The target was HicA, the toxin of a toxin-antitoxin system from Halobacteria; the sequence used may be one domain of it.

Target sequence: MPEPLRAKSGELTVDEILAAVREGRRVLVEAEMMGSVHEVSLRHDGTTFYCDTPTTLHKHEDEEGMRNCILKMGYARDEE

Starting antibody Fv: VH: DVQLQESGPGLVKPSQSLSLTCSVTGYSITSRVLWNWIRQFPGNKLEWMGYITASGRTAYNPSLKNRVSITRDTSKNQFFLKLNSVTAEDTARYYCTRLIAFDIYWGQGTLVTVSA VL: DIVMTQSQKFMSTSVGDRVSITCKASQNDIEMVAWYQQKPGQSPKLLIYSATNRITGVPDRFTGSGSGTDFTLTINNMKSEDLADYFCQQLHSIPDTFGAGTKLELK

In silico complex, binder last:
């Protein structure tokens, strides 16, 4: 099993995160939310994309949904 | 201290284009956030219109996709709404917003009336 | 599109009451639900994010609950300054749709 890819928010682009999770690798993002630092797990199980936050598990059926989630949550560096 | 301020013509004739500016102070639009346009119709219904990112990536409400465009000018710290072929049904208060994570900051909104 | 239904457009209430405002999603497993308060002449104000999390500075008499399709904003010990319109919004899928709103009124 590949080792999880660890990053701070903004360290990876959206495309880098998506490439890693498509390969079955978990991406662990250190994110600040409401004054506290949290770890979020981003993954794909072959069917469903997951954003596993400290409070909830978010599911997306396709890559577009996951991309919008990653951007909306500020986990990634935004590049063309 | 962050401020978002909408500006543009308050009266637009049918079939013309509606153009609005969101001027942002106290925060750079080049940050990792989403810059949205949301409108509120008479009767209080709210509709998300679309967003633009710092790099210029956009997403639009499918019901408006062929009429709406959102652009930005990072040198002026502004982003813009254009809505083509307006009708009276586009009369609304238009807000620009900043969305980051779970937090959303709203401008004051500007009323746009579409009338002959 | 995910439809967010607030079945009550108006609710009559009194100061001190416990008020529950409901929002139903047309799709299961949406957890990214926000609640907003809007007073006349003002922009919407975010109260609750991710269905249950109170924004800093929002009084603890406001609580969000629910999961899946059924979400509730509860105001315990209602105060006169809580008379406003309340909206839910889903942020799960584009377009980020809103409920039609619920207006709290005095009896």
């Amino acid at each position: 099993m590949p080792e999880p890819l660890r990053a701070k928010s903004g360290e990876l682009t959206v495309d880098e995160i998506l490439a890693a999770v498509r390969e079955g690798r978990r991406v662990l993002v250190e994110a600040e939310m409401m004054g506290s630092v949290h770890e979020v797990s981003l993954r794909h199980d072959g069917t469903t994309f997951y954003c596993d936050t400290p409070t909830t598990l978010h599911k997306h059926e396709d890559e577009e949904g996951m991309r919008n989630c990653i951007l909306k949550m500020g986990y990634a560096r935004d590049e063309e | 201290d962050v401020q978002l301020q909408e500006s543009g013509p308050g009266l637009v004739k049918p079939s013309q284009s509606l153009s609005l500016t969101c001027s942002v102070t106290g925060y750079s639009i080049t940050s990792r956030v989403l810059w949205n346009w949301i409108r509120q119709f008479p009767g209080n219904k709210l509709e998300w219109m679309g967003y633009i990112t710092a790099s210029g990536r956009t997403a639009y409400n499918p019901s408006l996709k062929n009429r709406v465009s959102i652009t930005r000018d990072t040198s002026k710290n502004q982003f813009f709404l254009k809505l083509n072929s307006v009708t009276a049904e586009d009369t609304a208060r238009y807000y620009c917003t900043r969305l980051i994570a779970f937090d959303i900051y709203w401008g004051q909104g500007t009323l746009v009336t579409v009338s002959a | 599109d995910i439809v967010m239904t607030q079945s009550q457009k108006f609710m009559s209430t009194s100061v001190g009451d416990r008020v529950s405002i409901t929002c139903k999603a047309s799709q299961n497993d949406i957890e990214m639900v926000a609640w907003y308060q809007q007073k006349p002449g003002q922009s919407p104000k975010l109260l609750i994010y991710s269905a249950t999390n109170r924004i800093t500075g929002v009084p603890d008499r406001f609580t969000g609950s629910g999961s899946g399709t059924d979400f509730t904003l509860t105001i315990n010990n209602m105060k006169s300054e809580d008379l406003a319109d309340y909206f839910c919004q889903q942020l799960h899928s584009i377009p980020d749709t809103f409920g039609a709103g619920t207006k709290l009124e005095l009896k």

The target site combined a helix carrying Asn68, Lys72 and Met73, a strand-and-loop surface including Met33, Met34 and His58, and an acidic tail from Asp78 to Glu80. Antibody residues are marked heavy or light and numbered sequentially along each chain; unmarked residues are the target's. All structures were modeled, and the effects on binding are estimates that have not been tested experimentally. Each design was compared with its parent, the best design up to that point.

## Design 1: heavy 102, light 55

Changing heavy phenylalanine 102 to tyrosine and light isoleucine 55 to alanine gave a far better predicted binder. Heavy Phe102 had rested against Met73, whereas the tyrosine lay against Met33 and heavy Ala101 took up Met73. Light position 55 lost only a glancing contact with Met34. Covering both hydrophobic methionines may have helped, although neither substitution was tested alone. Both were carried forward.

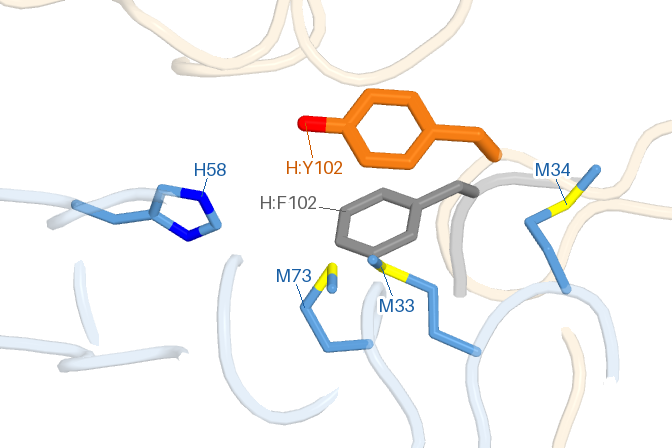
Heavy phenylalanine 102 (old side chain, gray) to tyrosine (new, orange), with target Met33, Met34 and Met73 in blue. Throughout, dashed lines are the polar contacts of just the one model drawn; the discussion ignores those that don't recur across predictions.

## Design 2: heavy 101, light 29

With heavy alanine 101 to serine and light aspartate 29 to asparagine, the design was expected to be a weaker binder. The serine kept alanine's backbone hydrogen bond to Lys72 and its contact with Met73. Light position 29 stopped brushing Lys59, and light His92 lost its packing against His60. A hydroxyl may be unwelcome beside methionine, but these small changes did not clearly explain the result.

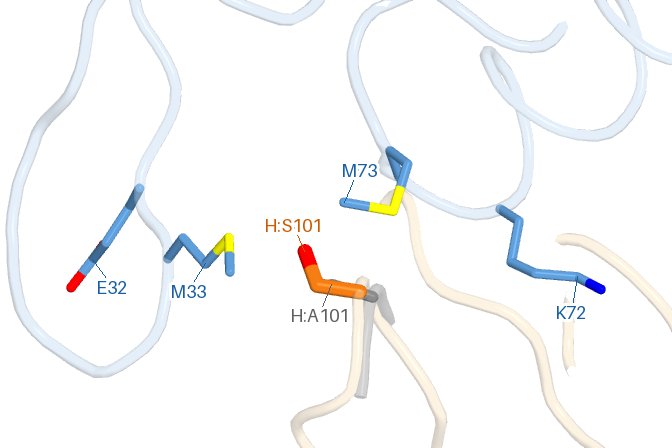
Heavy alanine 101 to serine, with target Met33, Lys72 and Met73.

## Design 3: heavy 32 and 101

Heavy arginine 32 to threonine, paired with heavy alanine 101 to valine, made binding much less likely by the model. The long arginine had lain along Ser9 and Gly10 and hydrogen-bonded to the Gly74 backbone; threonine reached only Ala76. Valine preserved alanine's contacts, which pointed to the missing arginine as the likelier cause. A new salt bridge from heavy Arg57 to Asp78 did not compensate.

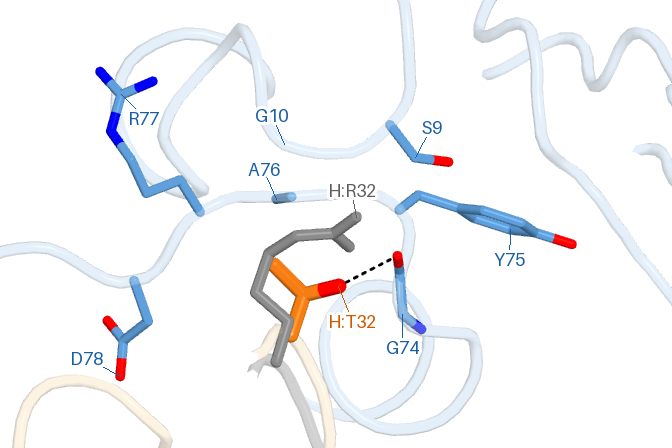
Heavy arginine 32 to threonine, with target Ser9, Gly10, Gly74 and Ala76.

## Design 4: heavy 101 and 102

This design combined heavy alanine 101 to tryptophan with heavy tyrosine 102 to serine and was a far poorer predicted binder. Tryptophan retained the contacts with Lys72 and Met73 and added Glu32. Serine, however, gave up Met33 and merely grazed the helix, while light His92 lost its hydrogen bond to the Lys59 backbone. A ring at heavy 101 apparently could not replace one at heavy 102.

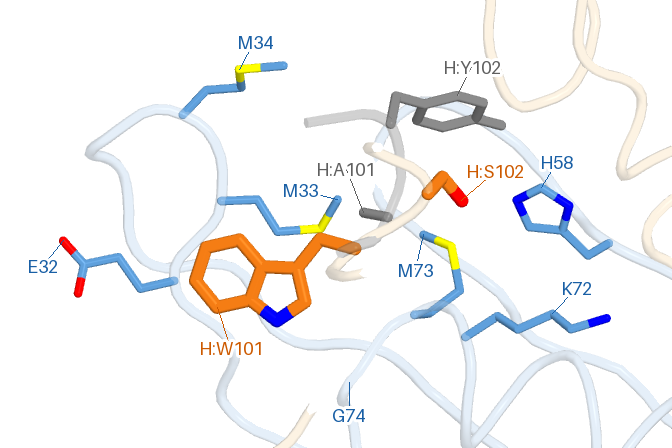
Heavy alanine 101 to tryptophan and tyrosine 102 to serine, with target Glu32, Met33, Lys72 and Met73.

## Design 5: heavy 101, light 49

After heavy alanine 101 to phenylalanine and light tyrosine 49 to isoleucine, a much weaker binder was expected. Phenylalanine touched Met33 and Met73, but the backbone hydrogen bond to Lys72 disappeared. Light Tyr49, a framework residue, had covered Met34, whereas isoleucine found no lasting contact. Contacts with Ser9 and Lys59 went too, suggesting a disturbance beyond the substituted positions.

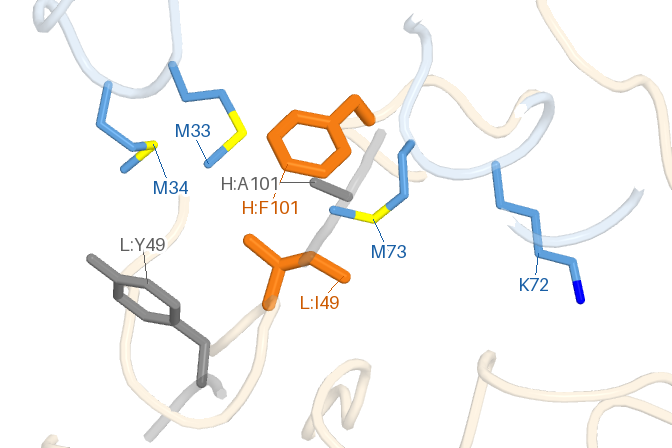
Heavy alanine 101 to phenylalanine and light tyrosine 49 to isoleucine, with target Met33, Met34, Lys72 and Met73.

## Design 6: heavy 53, light 32

Heavy threonine 53 to tyrosine and light methionine 32 to serine produced a far poorer predicted binder. The threonine had hydrogen-bonded to Asp78; the larger tyrosine lay against Leu71 instead, and heavy Ala54 also lost its bond to Asp78. Light Ser32 replaced packing against His58 with a hydrogen bond. A looser hold on the tail was one plausible cause, and the loss of methionine's hydrophobic bulk another.

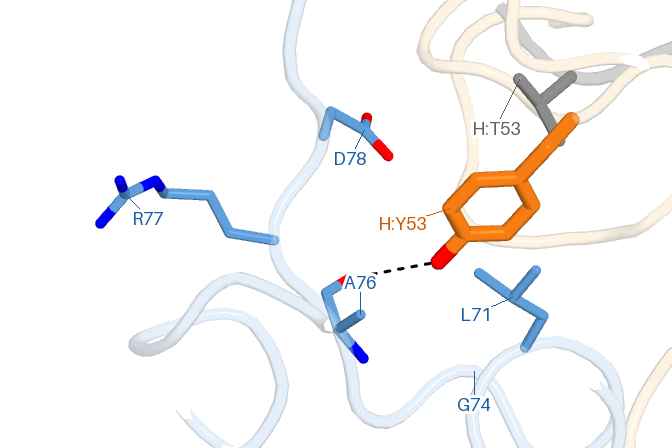
Heavy threonine 53 to tyrosine, with target Leu71 and Asp78.

## Design 7: heavy 32, 53 and 57

Three heavy substitutions came together: arginine 32 to glutamate, threonine 53 to alanine and arginine 57 to tyrosine. By the model, the design was far less likely to bind. Glutamate left Ser9, Gly10 and Gly74 for Arg77 and Asp78, and alanine lacked the hydroxyl that had bonded to Asp78. Tyrosine removed a positive charge near Arg67 and packed against it. The antibody shifted on the target, perhaps because two anchors were lost at once.

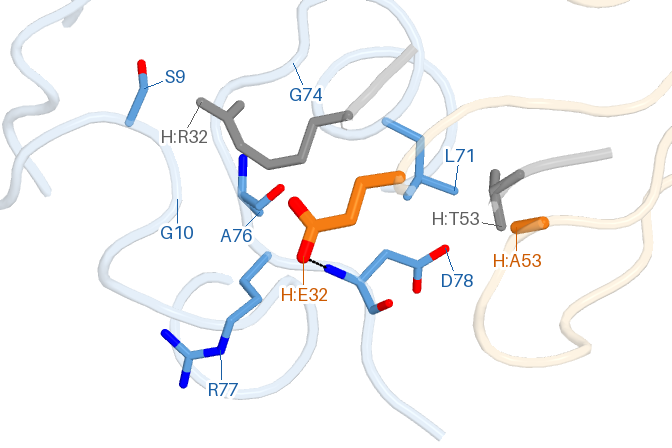
Heavy arginine 32 to glutamate and threonine 53 to alanine, with target Ser9, Gly74, Arg77 and Asp78.

## Design 8: light 31 and 94

Light glutamate 31 to threonine, with light isoleucine 94 to leucine, yielded a better predicted binder. Threonine kept the contact with Thr56 and added a hydrogen bond to His58, suggesting that a short polar side chain suited this strand. Leucine touched Asn68 more lightly than isoleucine had. Elsewhere, heavy Tyr102 gained Met73, light Met32 gained Cys69 and light Tyr49 gained Met33. This design became the parent.

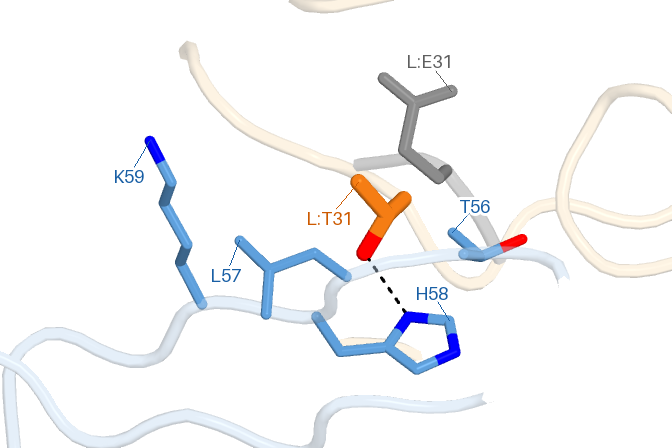
Light glutamate 31 to threonine, with target Thr56 and His58.

## Design 9: heavy 29, light 91 and 93

The substitutions were heavy isoleucine 29 to asparagine, light leucine 91 to aspartate and light serine 93 to arginine, and the result was expected to be a stronger binder. Where serine had only brushed Asn68, arginine reached Asp62 and formed a salt bridge, a plausible source of the gain. Light Asp91 kept a backbone bond to Asn68 and packed against Lys72, though both it and heavy Ala101 lost backbone bonds to that lysine. Heavy position 29 made no consistent contact before or after. All three were kept.

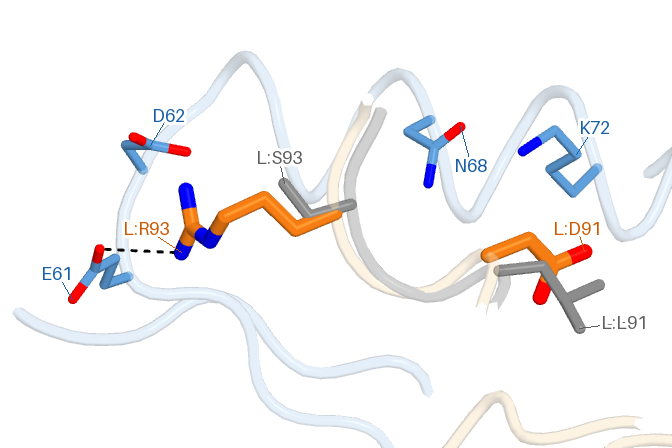
Light leucine 91 to aspartate and serine 93 to arginine, with target Asp62, Asn68 and Lys72.

## Design 10: heavy 57 and 102

Changing both heavy arginine 57 and heavy tyrosine 102 to glutamate gave a poorer predicted binder. Heavy Glu57 formed a salt bridge with Arg67 but sat near Asp78, exchanging one like-charge pairing for another. Heavy Glu102 touched Met73 and bonded to the Lys72 backbone, yet both it and heavy Ala101 lost Met33. A carboxylate probably suited the methionines less than a ring did.

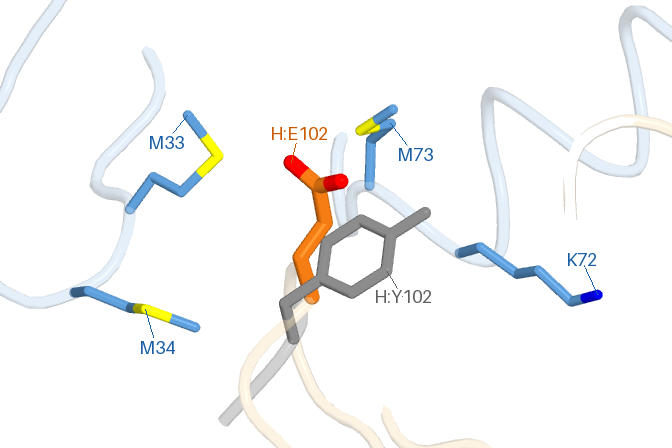
Heavy tyrosine 102 to glutamate, with target Met33, Lys72 and Met73.

## Design 11: heavy 32, light 92

With heavy arginine 32 to glutamine and light histidine 92 to threonine, the model made binding much less likely. Glutamine retained Gly10 and the bond to Gly74 but lost Ser9 and Ala76. The histidine had packed against His60 and made hydrogen bonds to Lys59 and Asn68; threonine only skimmed all three. Both replacements seemed too short to cover the same surface.

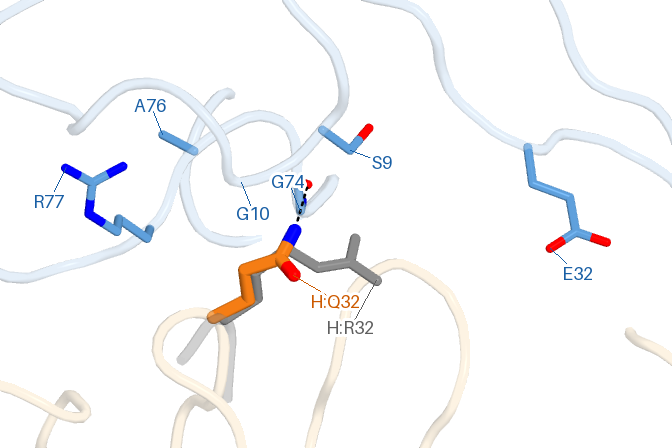
Heavy arginine 32 to glutamine, with target Ser9, Gly10, Gly74 and Ala76.

## Design 12: heavy 31, light 31

Heavy serine 31 to asparagine and light threonine 31 to valine gave a design expected to be a weaker binder. Asparagine reproduced serine's contacts with Arg77 and Asp78. Valine, shaped like threonine but lacking its hydroxyl, still packed against Thr56 and His58 without the hydrogen bond. That bond probably mattered, although light Met32 also lost Met73 and light Asn53 lost packing against Thr55.

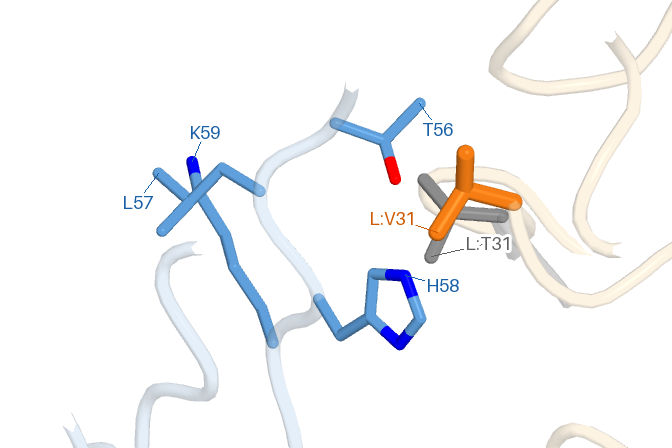
Light threonine 31 to valine, with target Thr56 and His58.

## Design 13: heavy 31 and 57, light 96

Combining heavy serine 31 to phenylalanine, heavy arginine 57 to lysine and light aspartate 96 to glycine made a poorer predicted binder. Phenylalanine kept serine's contacts, and lysine traded proximity to Arg67 for a salt bridge with Asp78. Glycine removed the salt bridge to Lys72, which also lost contact with heavy Tyr102. Depriving this central lysine of its charge partner may have outweighed the new bridge.

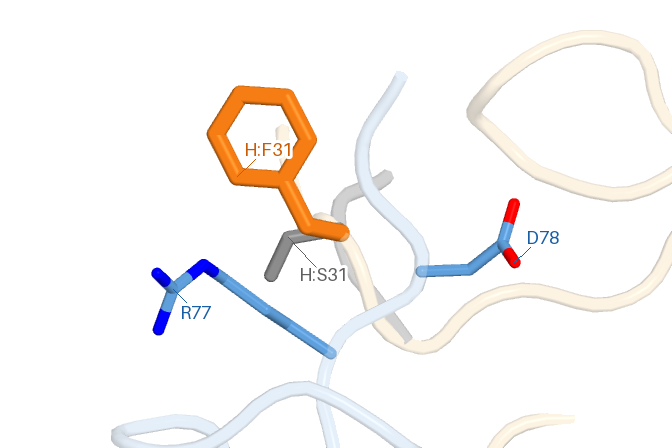
Heavy serine 31 to phenylalanine, with target Arg77 and Asp78.

## Design 14: heavy 31, light 94

Heavy serine 31 to glutamine plus light leucine 94 to phenylalanine left the antibody far less likely to bind, by the model. The contacts with Arg77 and Asp78 again survived, as the hydrogen bond used only backbone atoms. Phenylalanine lost leucine's contact with Asn68, and light His92 lost its backbone bond to the same residue. The ring may have been too bulky for this loop to sit against the helix.

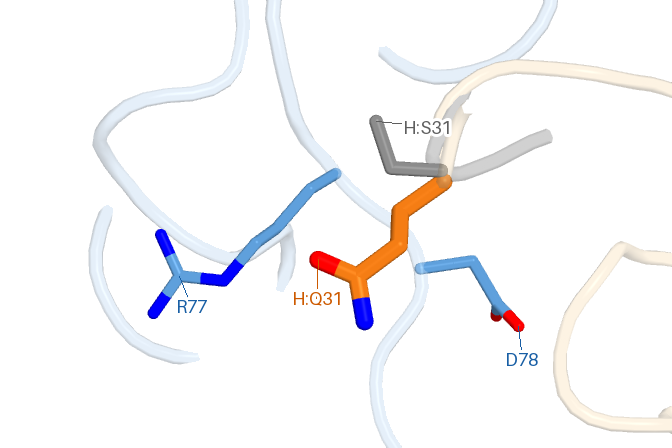
Heavy serine 31 to glutamine, with target Arg77 and Asp78.

## Design 15: light 31, 32 and 93

The light chain received threonine 31 to glutamate, methionine 32 to arginine and arginine 93 to aspartate. A much weaker binder was expected. Glutamate held His58 but lost Thr56. Methionine had nestled among His58, Cys69, Lys72 and Met73; arginine kept only the last two, adding a bond to the Lys72 backbone. Aspartate bonded to His60 but could not pair with acidic Asp62. Lost packing and lost charge pairing may both have contributed.

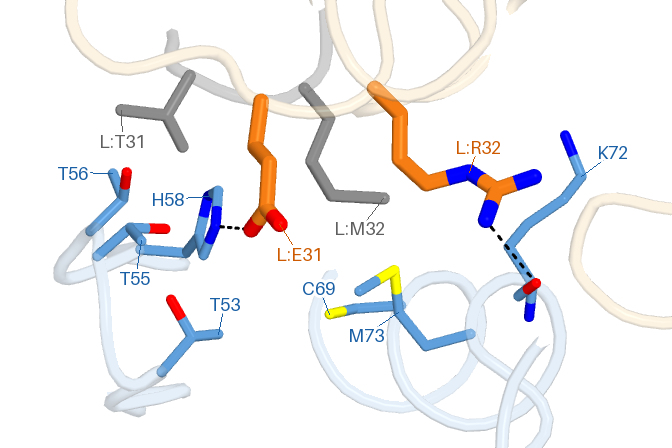
Light methionine 32 to arginine and threonine 31 to glutamate, with target Thr56, His58, Cys69, Lys72 and Met73.

## Design 16: heavy 55, light 93

Heavy serine 55 to arginine and light arginine 93 to phenylalanine gave a predicted binder about equal to the parent. Serine had lain along the tail and bonded to Asp78; arginine formed salt bridges with Asp15, Asp78 and Glu80. Phenylalanine surrendered the Asp62 bridge and just grazed Asn68. A gain and a loss may have canceled, and the parent was retained.

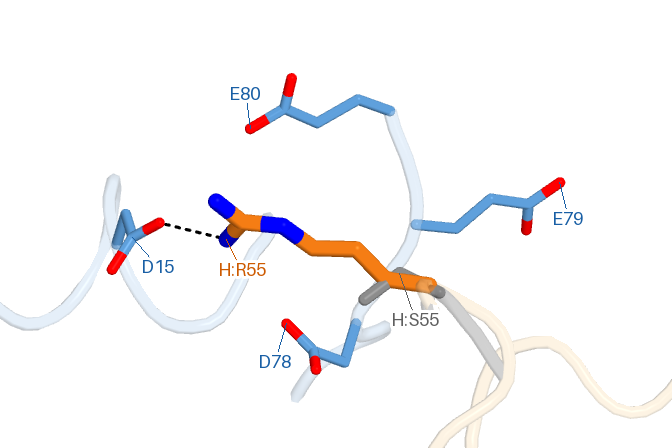
Heavy serine 55 to arginine, with target Asp15, Asp78 and Glu80.

## The final design and what the target favored

Design 9 was the best overall and a far better predicted binder than the start. It carried heavy Asn29 and Tyr102, with light Thr31, Ala55, Asp91, Arg93 and Leu94.

Final sequence: VH: DVQLQESGPGLVKPSQSLSLTCSVTGYSNTSRVLWNWIRQFPGNKLEWMGYITASGRTAYNPSLKNRVSITRDTSKNQFFLKLNSVTAEDTARYYCTRLIAYDIYWGQGTLVTVSA VL: DIVMTQSQKFMSTSVGDRVSITCKASQNDITMVAWYQQKPGQSPKLLIYSATNRATGVPDRFTGSGSGTDFTLTINNMKSEDLADYFCQQDHRLPDTFGAGTKLELK

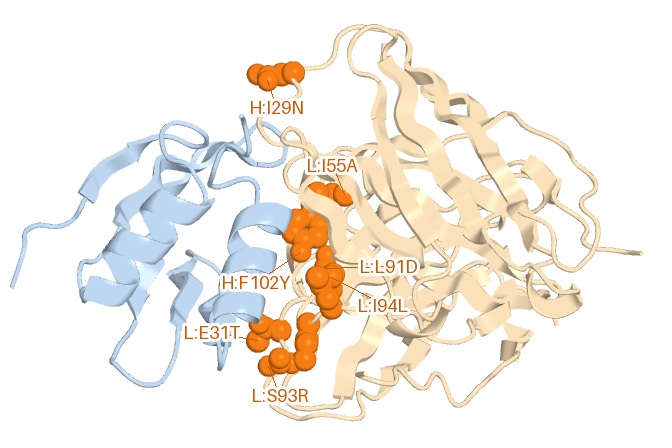
The final complex, with the target pale blue, the antibody pale orange and side chains that differ from the start as orange spheres.

Because substitutions always came in groups, preferences at single positions remained inferences. At the target's methionines, the predictions favored aromatic rings at heavy 102 and light 49, with a small alanine at heavy 101. Along the strand they favored a short hydrogen-bonding threonine at light 31, a flexible hydrophobic methionine at light 32 and histidine at light 92. They also favored complementary charges, with light Arg93 facing Asp62 and light Asp96 facing Lys72. Heavy Arg32 supplied the reach to Ser9 and Gly74, while heavy Thr53 and Ser55 offered small hydroxyl side chains to Asp78.

The predictions argued against shortening heavy 32 or reversing its charge, removing the ring at heavy 102, placing bulky rings at heavy 53, heavy 101 or light 94, and giving up either light-chain salt bridge without a gain elsewhere.